User: The target is a bacterial PadR family transcriptional regulator.

Target sequence: MSLRDQIRKGSTELVLLTLLQERPMYGYEISQEMSRMSDGYFEMKEGLLYPTLHRLQKEGLLSSEWQKTDSERRRKYYAITAAGRERLKEQSSQWQTFMHKLQEIIKGI

Starting nanobody, numbered sequentially along the chain: QLQLVESGGGLVQAGGSMRLSCAASRNTFLPNVGWHRQAPGKQRELVAKIFGDYITYADSVKGRFTISRDNTKNTVYLQMNSLKVEDTAVYYCAAQLTDSEETYWGQGTQVTVSS

The predicted pose of the binder on its target:
Amino acid sequence: MSLRDQIRKGSTELVLLTLLQERPMYGYEISQEMSRMSDGYFEMKEGLLYPTLHRLQKEGLLSSEWQKTDSERRRKYYAITAAGRERLKEQSSQWQTFMHKLQEIIKGI
Amino acid sequence: QLQLVESGGGLVQAGGSMRLSCAASRNTFLPNVGWHRQAPGKQRELVAKIFGDYITYADSVKGRFTISRDNTKNTVYLQMNSLKVEDTAVYYCAAQLTDSEETYWGQGTQVTVSS
Repeated sequence: MSLRDQIRKGSTELVLLTLLQERPMYGYEISQEMSRMSDGYFEMKEGLLYPTLHRLQKEGLLSSEWQKTDSERRRKYYAITAAGRERLKEQSSQWQTFMHKLQEIIKGI
Repeated sequence: QLQLVESGGGLVQAGGSMRLSCAASRNTFLPNVGWHRQAPGKQRELVAKIFGDYITYADSVKGRFTISRDNTKNTVYLQMNSLKVEDTAVYYCAAQLTDSEETYWGQGTQVTVSS
């Protein structure tokens, strides 16, 4: 597994929770917003996104509901929960500290 | 099976206030809960809902109604202020479990606003 793959794997939960704190979204919309916000860096492959959403839902960090839209389509929307916001706060703090310390170390290269 | 029981309805004068309660039959987290209402001859309409950490209100009740919940009591509330005659309806509590496509409904409680 490449370093890039390790960083993406370790940060996926943070990125998803950050995105979903803005508003509820359905799976395709989540994928598009992740790619847009990161200029493609966090593009998730088919079959990776939905297992991650399911795990976060099982852990109580997300909830979901089916909504009928204006076009008869039913889409499964995901929303961050209060527990999810707390997890996001913890992870954001830890990641910000990590990135700051790492940047200080590599600055002299 | 989840059961929802509404209480707090009744008769109130226009301009008055009322609080509805909805108790869940089991101690479980209900991330998706809401209140709907149905006036005679009309379709049931959403009044307020909580979806995860997000709250939505119908335009007709914004600023007057407040949805809240107390997770320690497994209870959802609808505080209704500045009531109008057009708020007269049967009010229903609704919920979805996280892993279910099915909506669970209470029996409804009548709210009547007199002028």

Advisor: All structures and binding outcomes here are computed predictions, not assay measurements.

User: What does Asp53Leu do? In the binder's CDR2, Asp53 forms a salt bridge with target Arg85, touches Thr81 and shares a backbone hydrogen bond with Ile80.

Advisor: Predicted affinity is about the same, so the starting design remains the incumbent. Leucine keeps the backbone bond and rests against target Ile80, Thr81, Ala82 and Arg85. The added packing, with a new salt bridge from binder Asp99 to target Lys76, may offset the lost polar contacts.

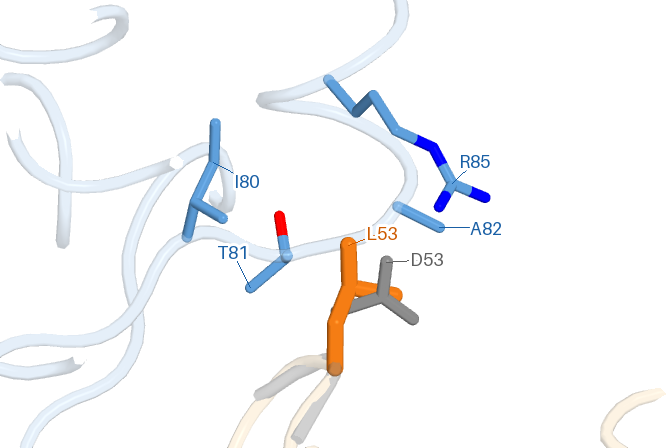
Asp53Leu beside target Ile80, Thr81, Ala82 and Arg85, with the old side chain gray, the new one orange and target residues blue. Throughout, dashed lines are the polar contacts of just the one model drawn; the text counts only contacts that most of the models share.

User: And Tyr54Glu? Tyr54 lies against target Glu22, Arg23, Pro24, Ala79 and Ile80, and hydrogen-bonds to Arg85 and the backbones of Leu20 and Gln21.

Advisor: The modelled interface deteriorates sharply, and no reliable binding arrangement emerges. Glutamate probably cannot replace the ring's broad packing, and it would bring negative charge near target Glu22.

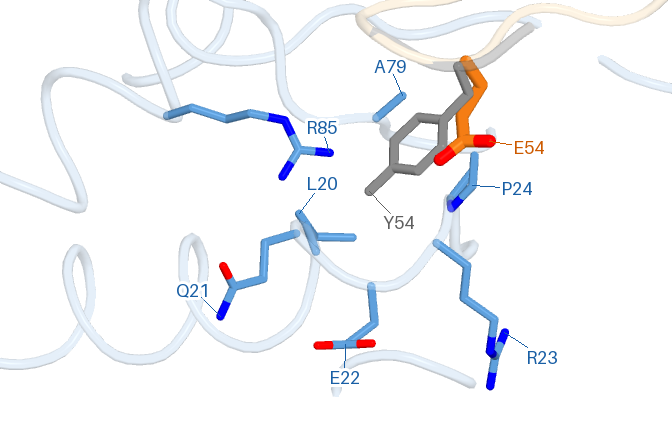
Tyr54Glu with target Leu20 through Pro24, Ala79 and Arg85.

User: What about Asp53Ser + Tyr54His, changing both of those partners of target Arg85?

Advisor: The pair is computed to be favorable and becomes the incumbent. Ser53 keeps the backbone pairing with target Ile80, while its hydroxyl bonds to that backbone and to Arg85. His54 touches only target Pro24. In CDR3, Gln96 and Asp99 gain contacts as Thr98 and Glu101 each lose a hydrogen bond. Neither mutation can be credited alone.

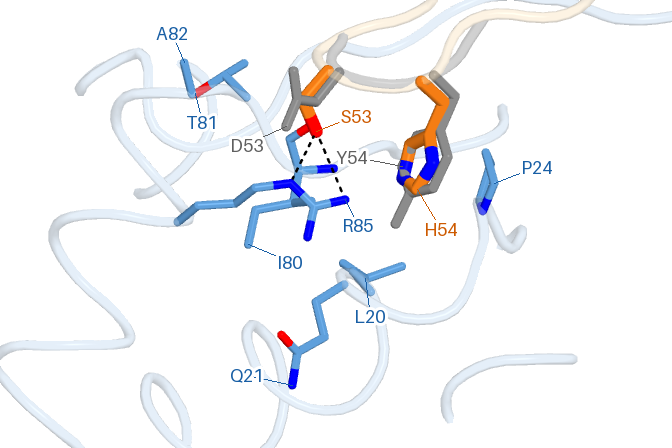
Asp53Ser + Tyr54His near target Pro24, Ile80, Thr81 and Arg85.

User: Ser100, in CDR3, only grazes target Trp66. How does Ser100Phe fare?

Advisor: It is predicted to destabilize the complex severely, leaving the binder without a dependable placement. The loop may lack room for a ring here, even though serine makes so little contact.

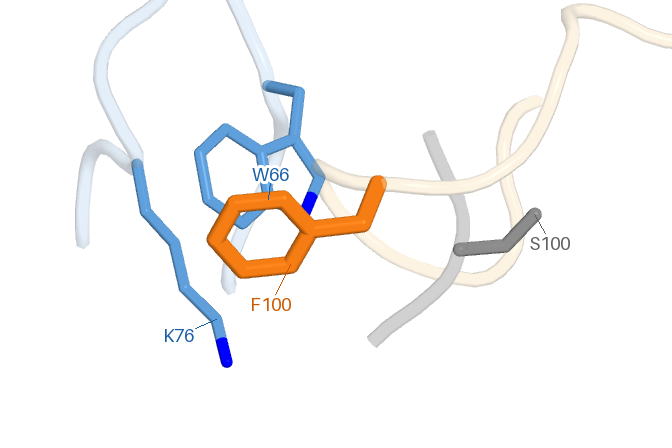
Ser100Phe overlaid on the incumbent's pose, near target Trp66 and Lys76.

User: Consider Lys49Arg + Ser53Val. Lys49 forms a salt bridge with target Glu65, and Ser53 bonds to target Ile80 and Arg85.

Advisor: Predicted affinity hardly moves, and the incumbent stays. Arg49 preserves the salt bridge. Val53 keeps the backbone bond and trades the hydroxyl's bonds for packing against target Ile80 and Ala82, plausibly an even exchange.

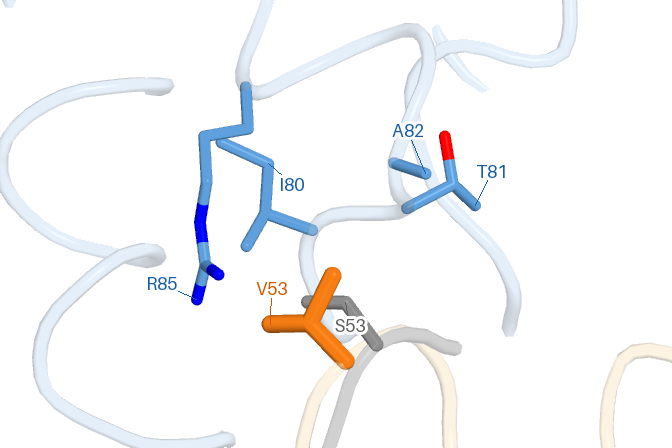
Ser53Val with target Ile80, Thr81, Ala82 and Arg85.

User: What does Ser53Thr do at that same spot by target Ile80 and Arg85?

Advisor: It is computed to be roughly neutral, so serine is retained. Threonine reproduces serine's hydrogen bonds and also touches target Ala82, but the extra methyl apparently adds little.

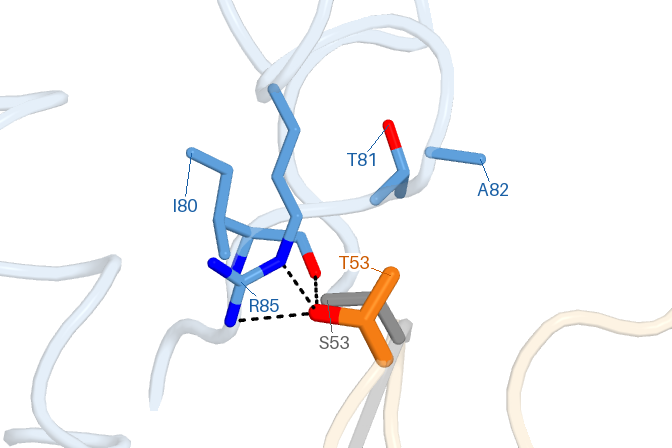
Ser53Thr beside target Ile80, Thr81, Ala82 and Arg85.

User: And Ser100Gly, removing the side chain that brushes target Trp66?

Advisor: The modelled interface improves, making this mutant the incumbent. The backbones of binder Thr98, Asp99 and Gly100 all now hydrogen-bond to Ser64, on a target strand. Binder Gln96 releases target Glu65 and Trp66, and Thr98 leaves target Gln57. Glycine's small size and flexibility probably let the loop settle against the strand.

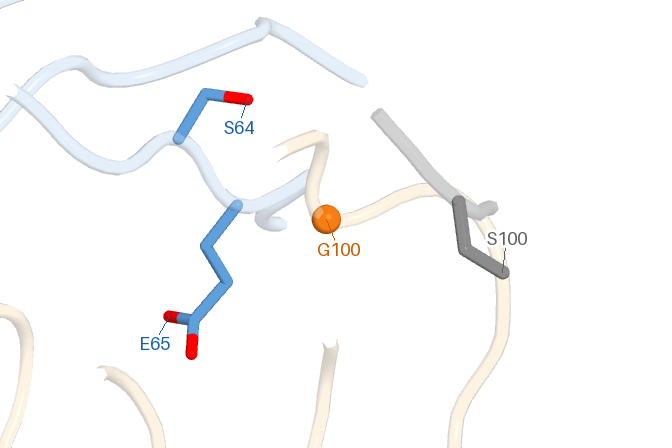
Ser100Gly with target Ser64 and Glu65, the previous binder overlaid on the new pose.

User: What happens with Gly52His + Glu101Asp? The Gly52 backbone bonds to target Ser63, while Glu101 bonds to target Trp66 and forms a salt bridge with Lys76.

Advisor: Predicted affinity decreases steeply, with no trustworthy model of the complex. Histidine may crowd the target, or the shorter aspartate may fall short of its partners; the two effects cannot be separated.

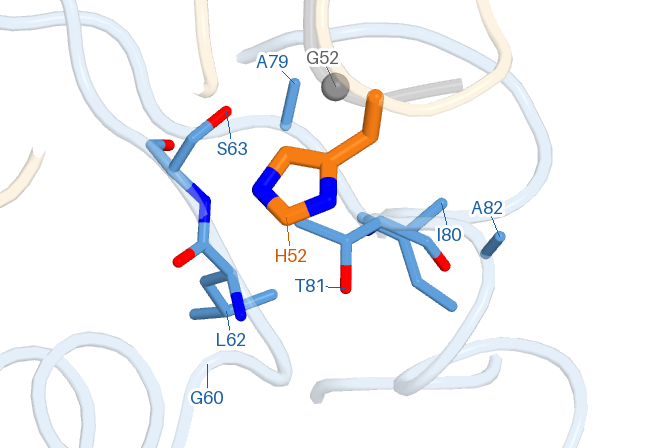
Gly52His overlaid on the incumbent's pose, near target Ser63, Ala79, Ile80 and Thr81.

User: How about Phe51Arg + Glu101Phe? Phe51 nestles among target Pro24, Ser63 through Glu65 and Tyr77 through Ala79, and Glu101 holds target Trp66 and Lys76.

Advisor: This combination is computed to be highly unfavorable, and the binder's position becomes uncertain. Burying a charge at 51 and removing the salt bridge at 101 could each be responsible.

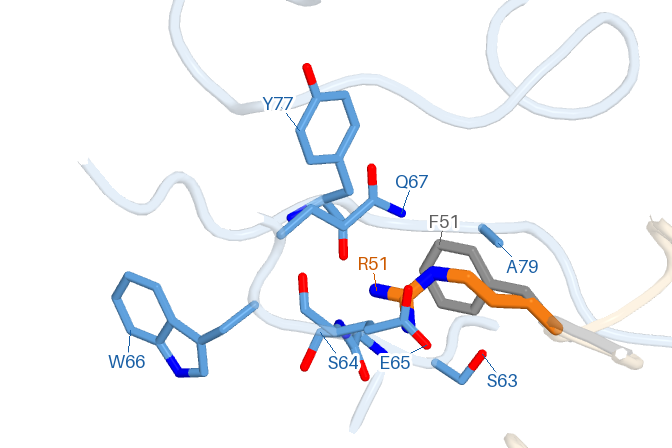
Phe51Arg overlaid on the incumbent's pose, among target Ser63 through Gln67, Tyr77 and Ala79.

User: His54 rests on target Arg23 and Pro24, and the Asp99 backbone bonds to target Ser64. What follows from His54Arg + Asp99Leu?

Advisor: The modelled interface deteriorates greatly, and the binder docks differently. Arg54 forms a salt bridge with target Asp70 and bonds to the Lys68 backbone. Leu99 covers target Ser63 through Glu65, Tyr77 and Ala79, where binder Phe51 sits in the incumbent. These contacts seem a poor substitute for the original arrangement.

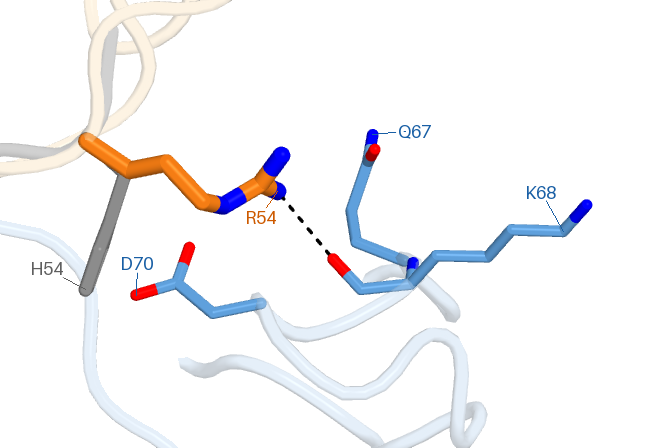
His54Arg with target Gln67, Lys68 and Asp70, the incumbent overlaid on the new pose.

User: And Asn32Ile + Lys49Thr? Asn32, in CDR1, hydrogen-bonds to target Ser63 and the Ser64 backbone, while Lys49 pairs with target Glu65.

Advisor: Together they are predicted to destabilize the complex strongly, and no convincing pose is found. Isoleucine's side chain cannot hydrogen-bond and threonine has no charge, so either lost interaction could matter.

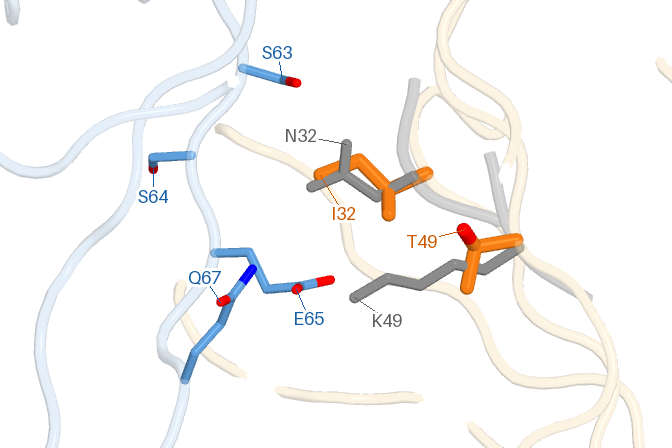
Asn32Ile + Lys49Thr overlaid on the incumbent's pose, by target Ser63, Ser64, Glu65 and Gln67.

User: What does Phe51Ile do alone, where the ring lies between target Pro24, Glu65 and Tyr77?

Advisor: Predicted affinity decreases drastically, and the binder cannot be placed with confidence. Isoleucine is hydrophobic too, which suggests that this patch needs the size and flat face of the ring.

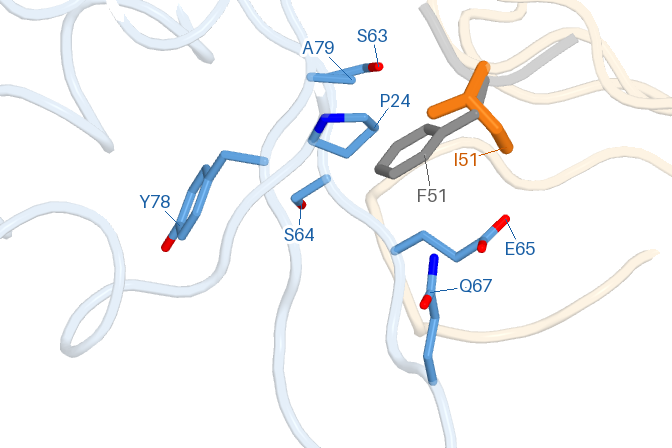
Phe51Ile overlaid on the incumbent's pose, near target Pro24, Ser63 through Glu65, Tyr78 and Ala79.

User: Thr98 bonds to target Ser64 through its backbone. What about Thr98Phe?

Advisor: Predicted affinity increases, and this mutant takes over as incumbent. Phe98 keeps those bonds and lays its ring against target Gly60 and Ser63, while the binder's Asp99 backbone gains a bond to target Lys76. The added packing likely steadies the loop on the strand.

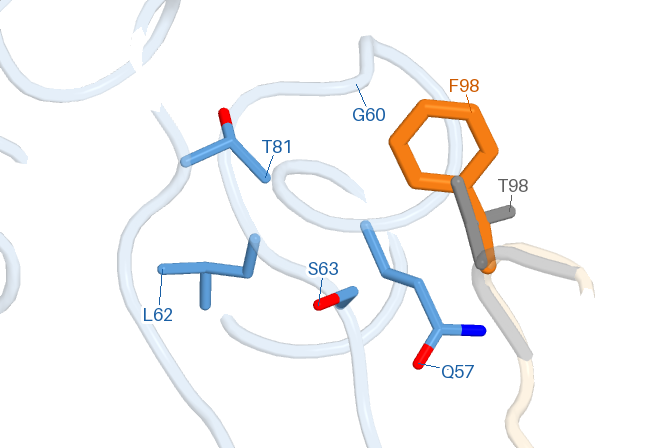
Thr98Phe with target Gln57, Gly60, Leu62, Ser63 and Thr81.

User: How does Ser53Arg fare, replacing the hydroxyl that bonds to target Ile80 and Arg85?

Advisor: It is computed to be very unfavorable, with no dependable pose. Since this position accommodates aspartate, leucine, valine and threonine, the likely problem is a long, positive side chain beside target Arg85.

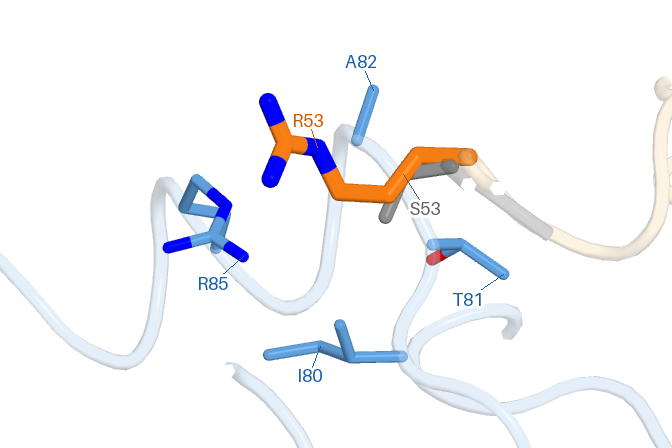
Ser53Arg next to target Ile80, Thr81, Ala82 and Arg85.

User: And Gly100Tyr, where glycine pairs backbone to backbone with target Ser64?

Advisor: The modelled interface deteriorates markedly. Tyr100 loses that bond and merely skims target Trp66, while binder Phe98 loses its packing and backbone pairing. New polar contacts from binder Gln96 and Asp99 do not compensate. As with phenylalanine here, bulk appears to keep the loop off the strand.

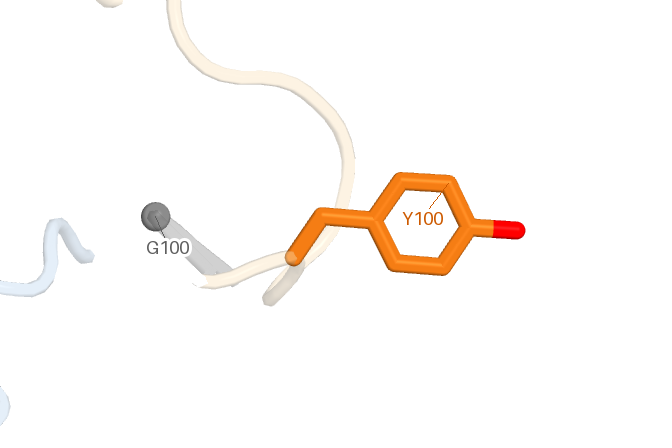
Gly100Tyr, with the incumbent overlaid on the new pose and no target residues drawn.

User: Gly52 now makes only faint contact with target Ser63, Ala79, Ile80 and Thr81. What does Gly52Thr do?

Advisor: It is predicted to destabilize the complex badly, and the binding geometry is left unresolved. The turn probably needs glycine's small size or backbone freedom, which would also fit the earlier mutant carrying His52.

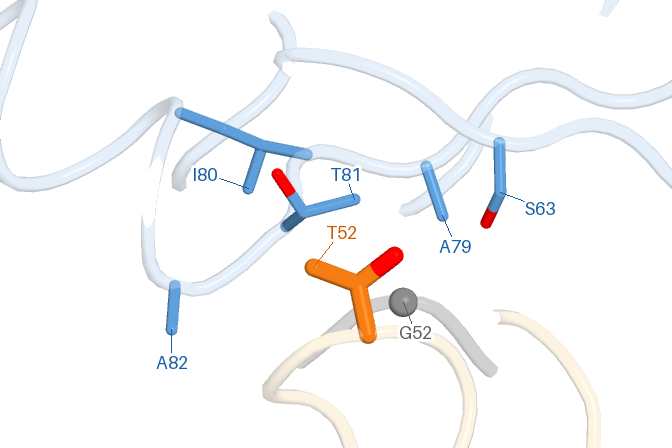
Gly52Thr overlaid on the incumbent's pose, by target Ser63 and Ala79 through Ala82.

User: What about Asn32Arg, at the residue that bonds to target Ser63 and Ser64?

Advisor: Predicted affinity decreases sharply, without a credible pose. Arginine can donate hydrogen bonds, but it is probably too long for the space that asparagine's short amide fills.

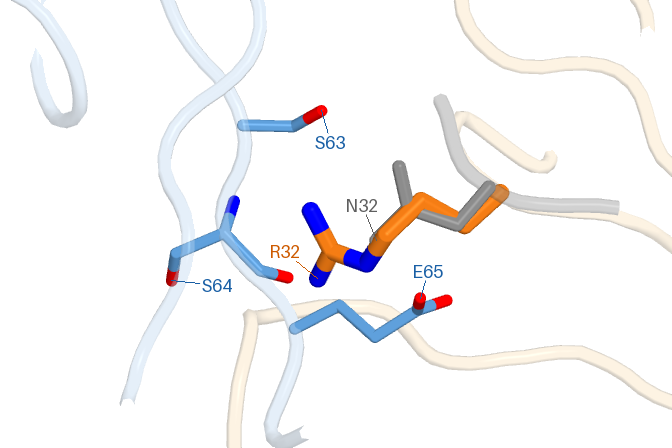
Asn32Arg overlaid on the incumbent's pose, near target Ser63, Ser64 and Glu65.

User: The Asp99 backbone bonds to target Ser64 and Lys76. How does Asp99His turn out?

Advisor: The mutation is computed to be strongly unfavorable and yields no reliable complex. The contacts do not explain this, since they involve only the backbone of Asp99.

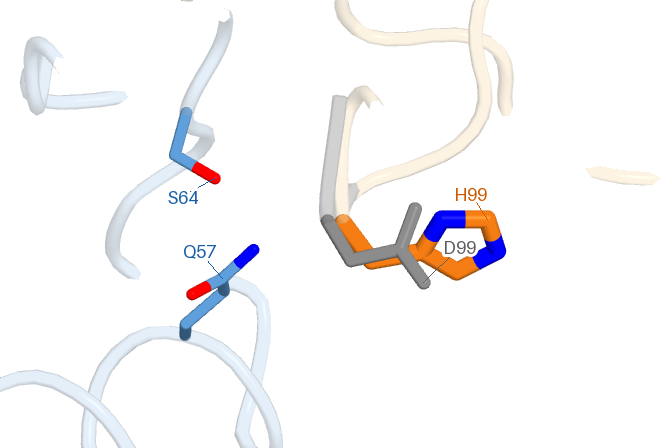
Asp99His with target Gln57 and Ser64.

User: And Phe98Ser + Asp99Gly? Both residues bond to target Ser64, with Phe98 also covering target Gly60 and Ser63, and Asp99 reaching target Lys76.

Advisor: The modelled interface deteriorates substantially. Both new residues still bond to target Ser64, and Ser98 touches target Ser63 but not Gly60. Binder Gly100 loses its backbone pairing, and Glu101 loses its bonds to target Trp66 and Lys76. The loop seems to rearrange, though neither mutation can be singled out.

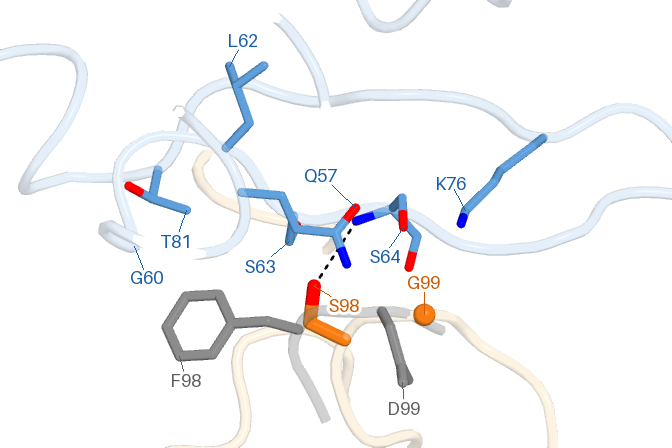
Phe98Ser + Asp99Gly near target Gly60, Ser63, Ser64 and Lys76.

User: Which design comes out best overall?

Advisor: The incumbent carrying Asp53Ser + Tyr54His + Thr98Phe + Ser100Gly, whose modelled interface is confidently placed and greatly improved over the start.

Its sequence: QLQLVESGGGLVQAGGSMRLSCAASRNTFLPNVGWHRQAPGKQRELVAKIFGSHITYADSVKGRFTISRDNTKNTVYLQMNSLKVEDTAVYYCAAQLFDGEETYWGQGTQVTVSS

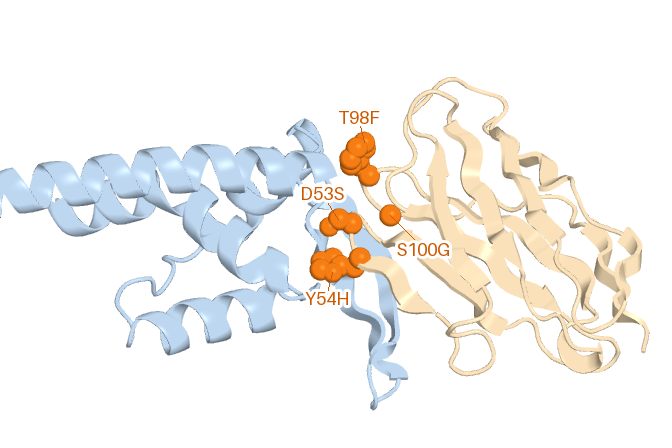
The whole final complex, with the target pale blue, the binder pale orange and the mutated side chains as orange spheres.

User: What does this target want from a binder?

Advisor: The predictions favor a binder that grips the target strands around Ser63 through Trp66 and Lys76 through Ile80. In CDR1 and CDR2, that means a short amide at 32, an aromatic ring at 51 and glycine at 52, with lysine or arginine at 49 facing target Glu65. Binder position 53 is permissive, and serine there with histidine at 54 is a favored pair.

In CDR3, they favor backbone bonds to target Ser64, supported by phenylalanine at 98 and glycine at 100. Binder Asp99 is best kept, and Glu101 reaches target Trp66 and Lys76, although no mutant isolates its contribution.

They disfavor large rings at 100, added bulk at 52, loss of the ring at 51, arginine at 32 or 53, glutamate at 54 and histidine at 99.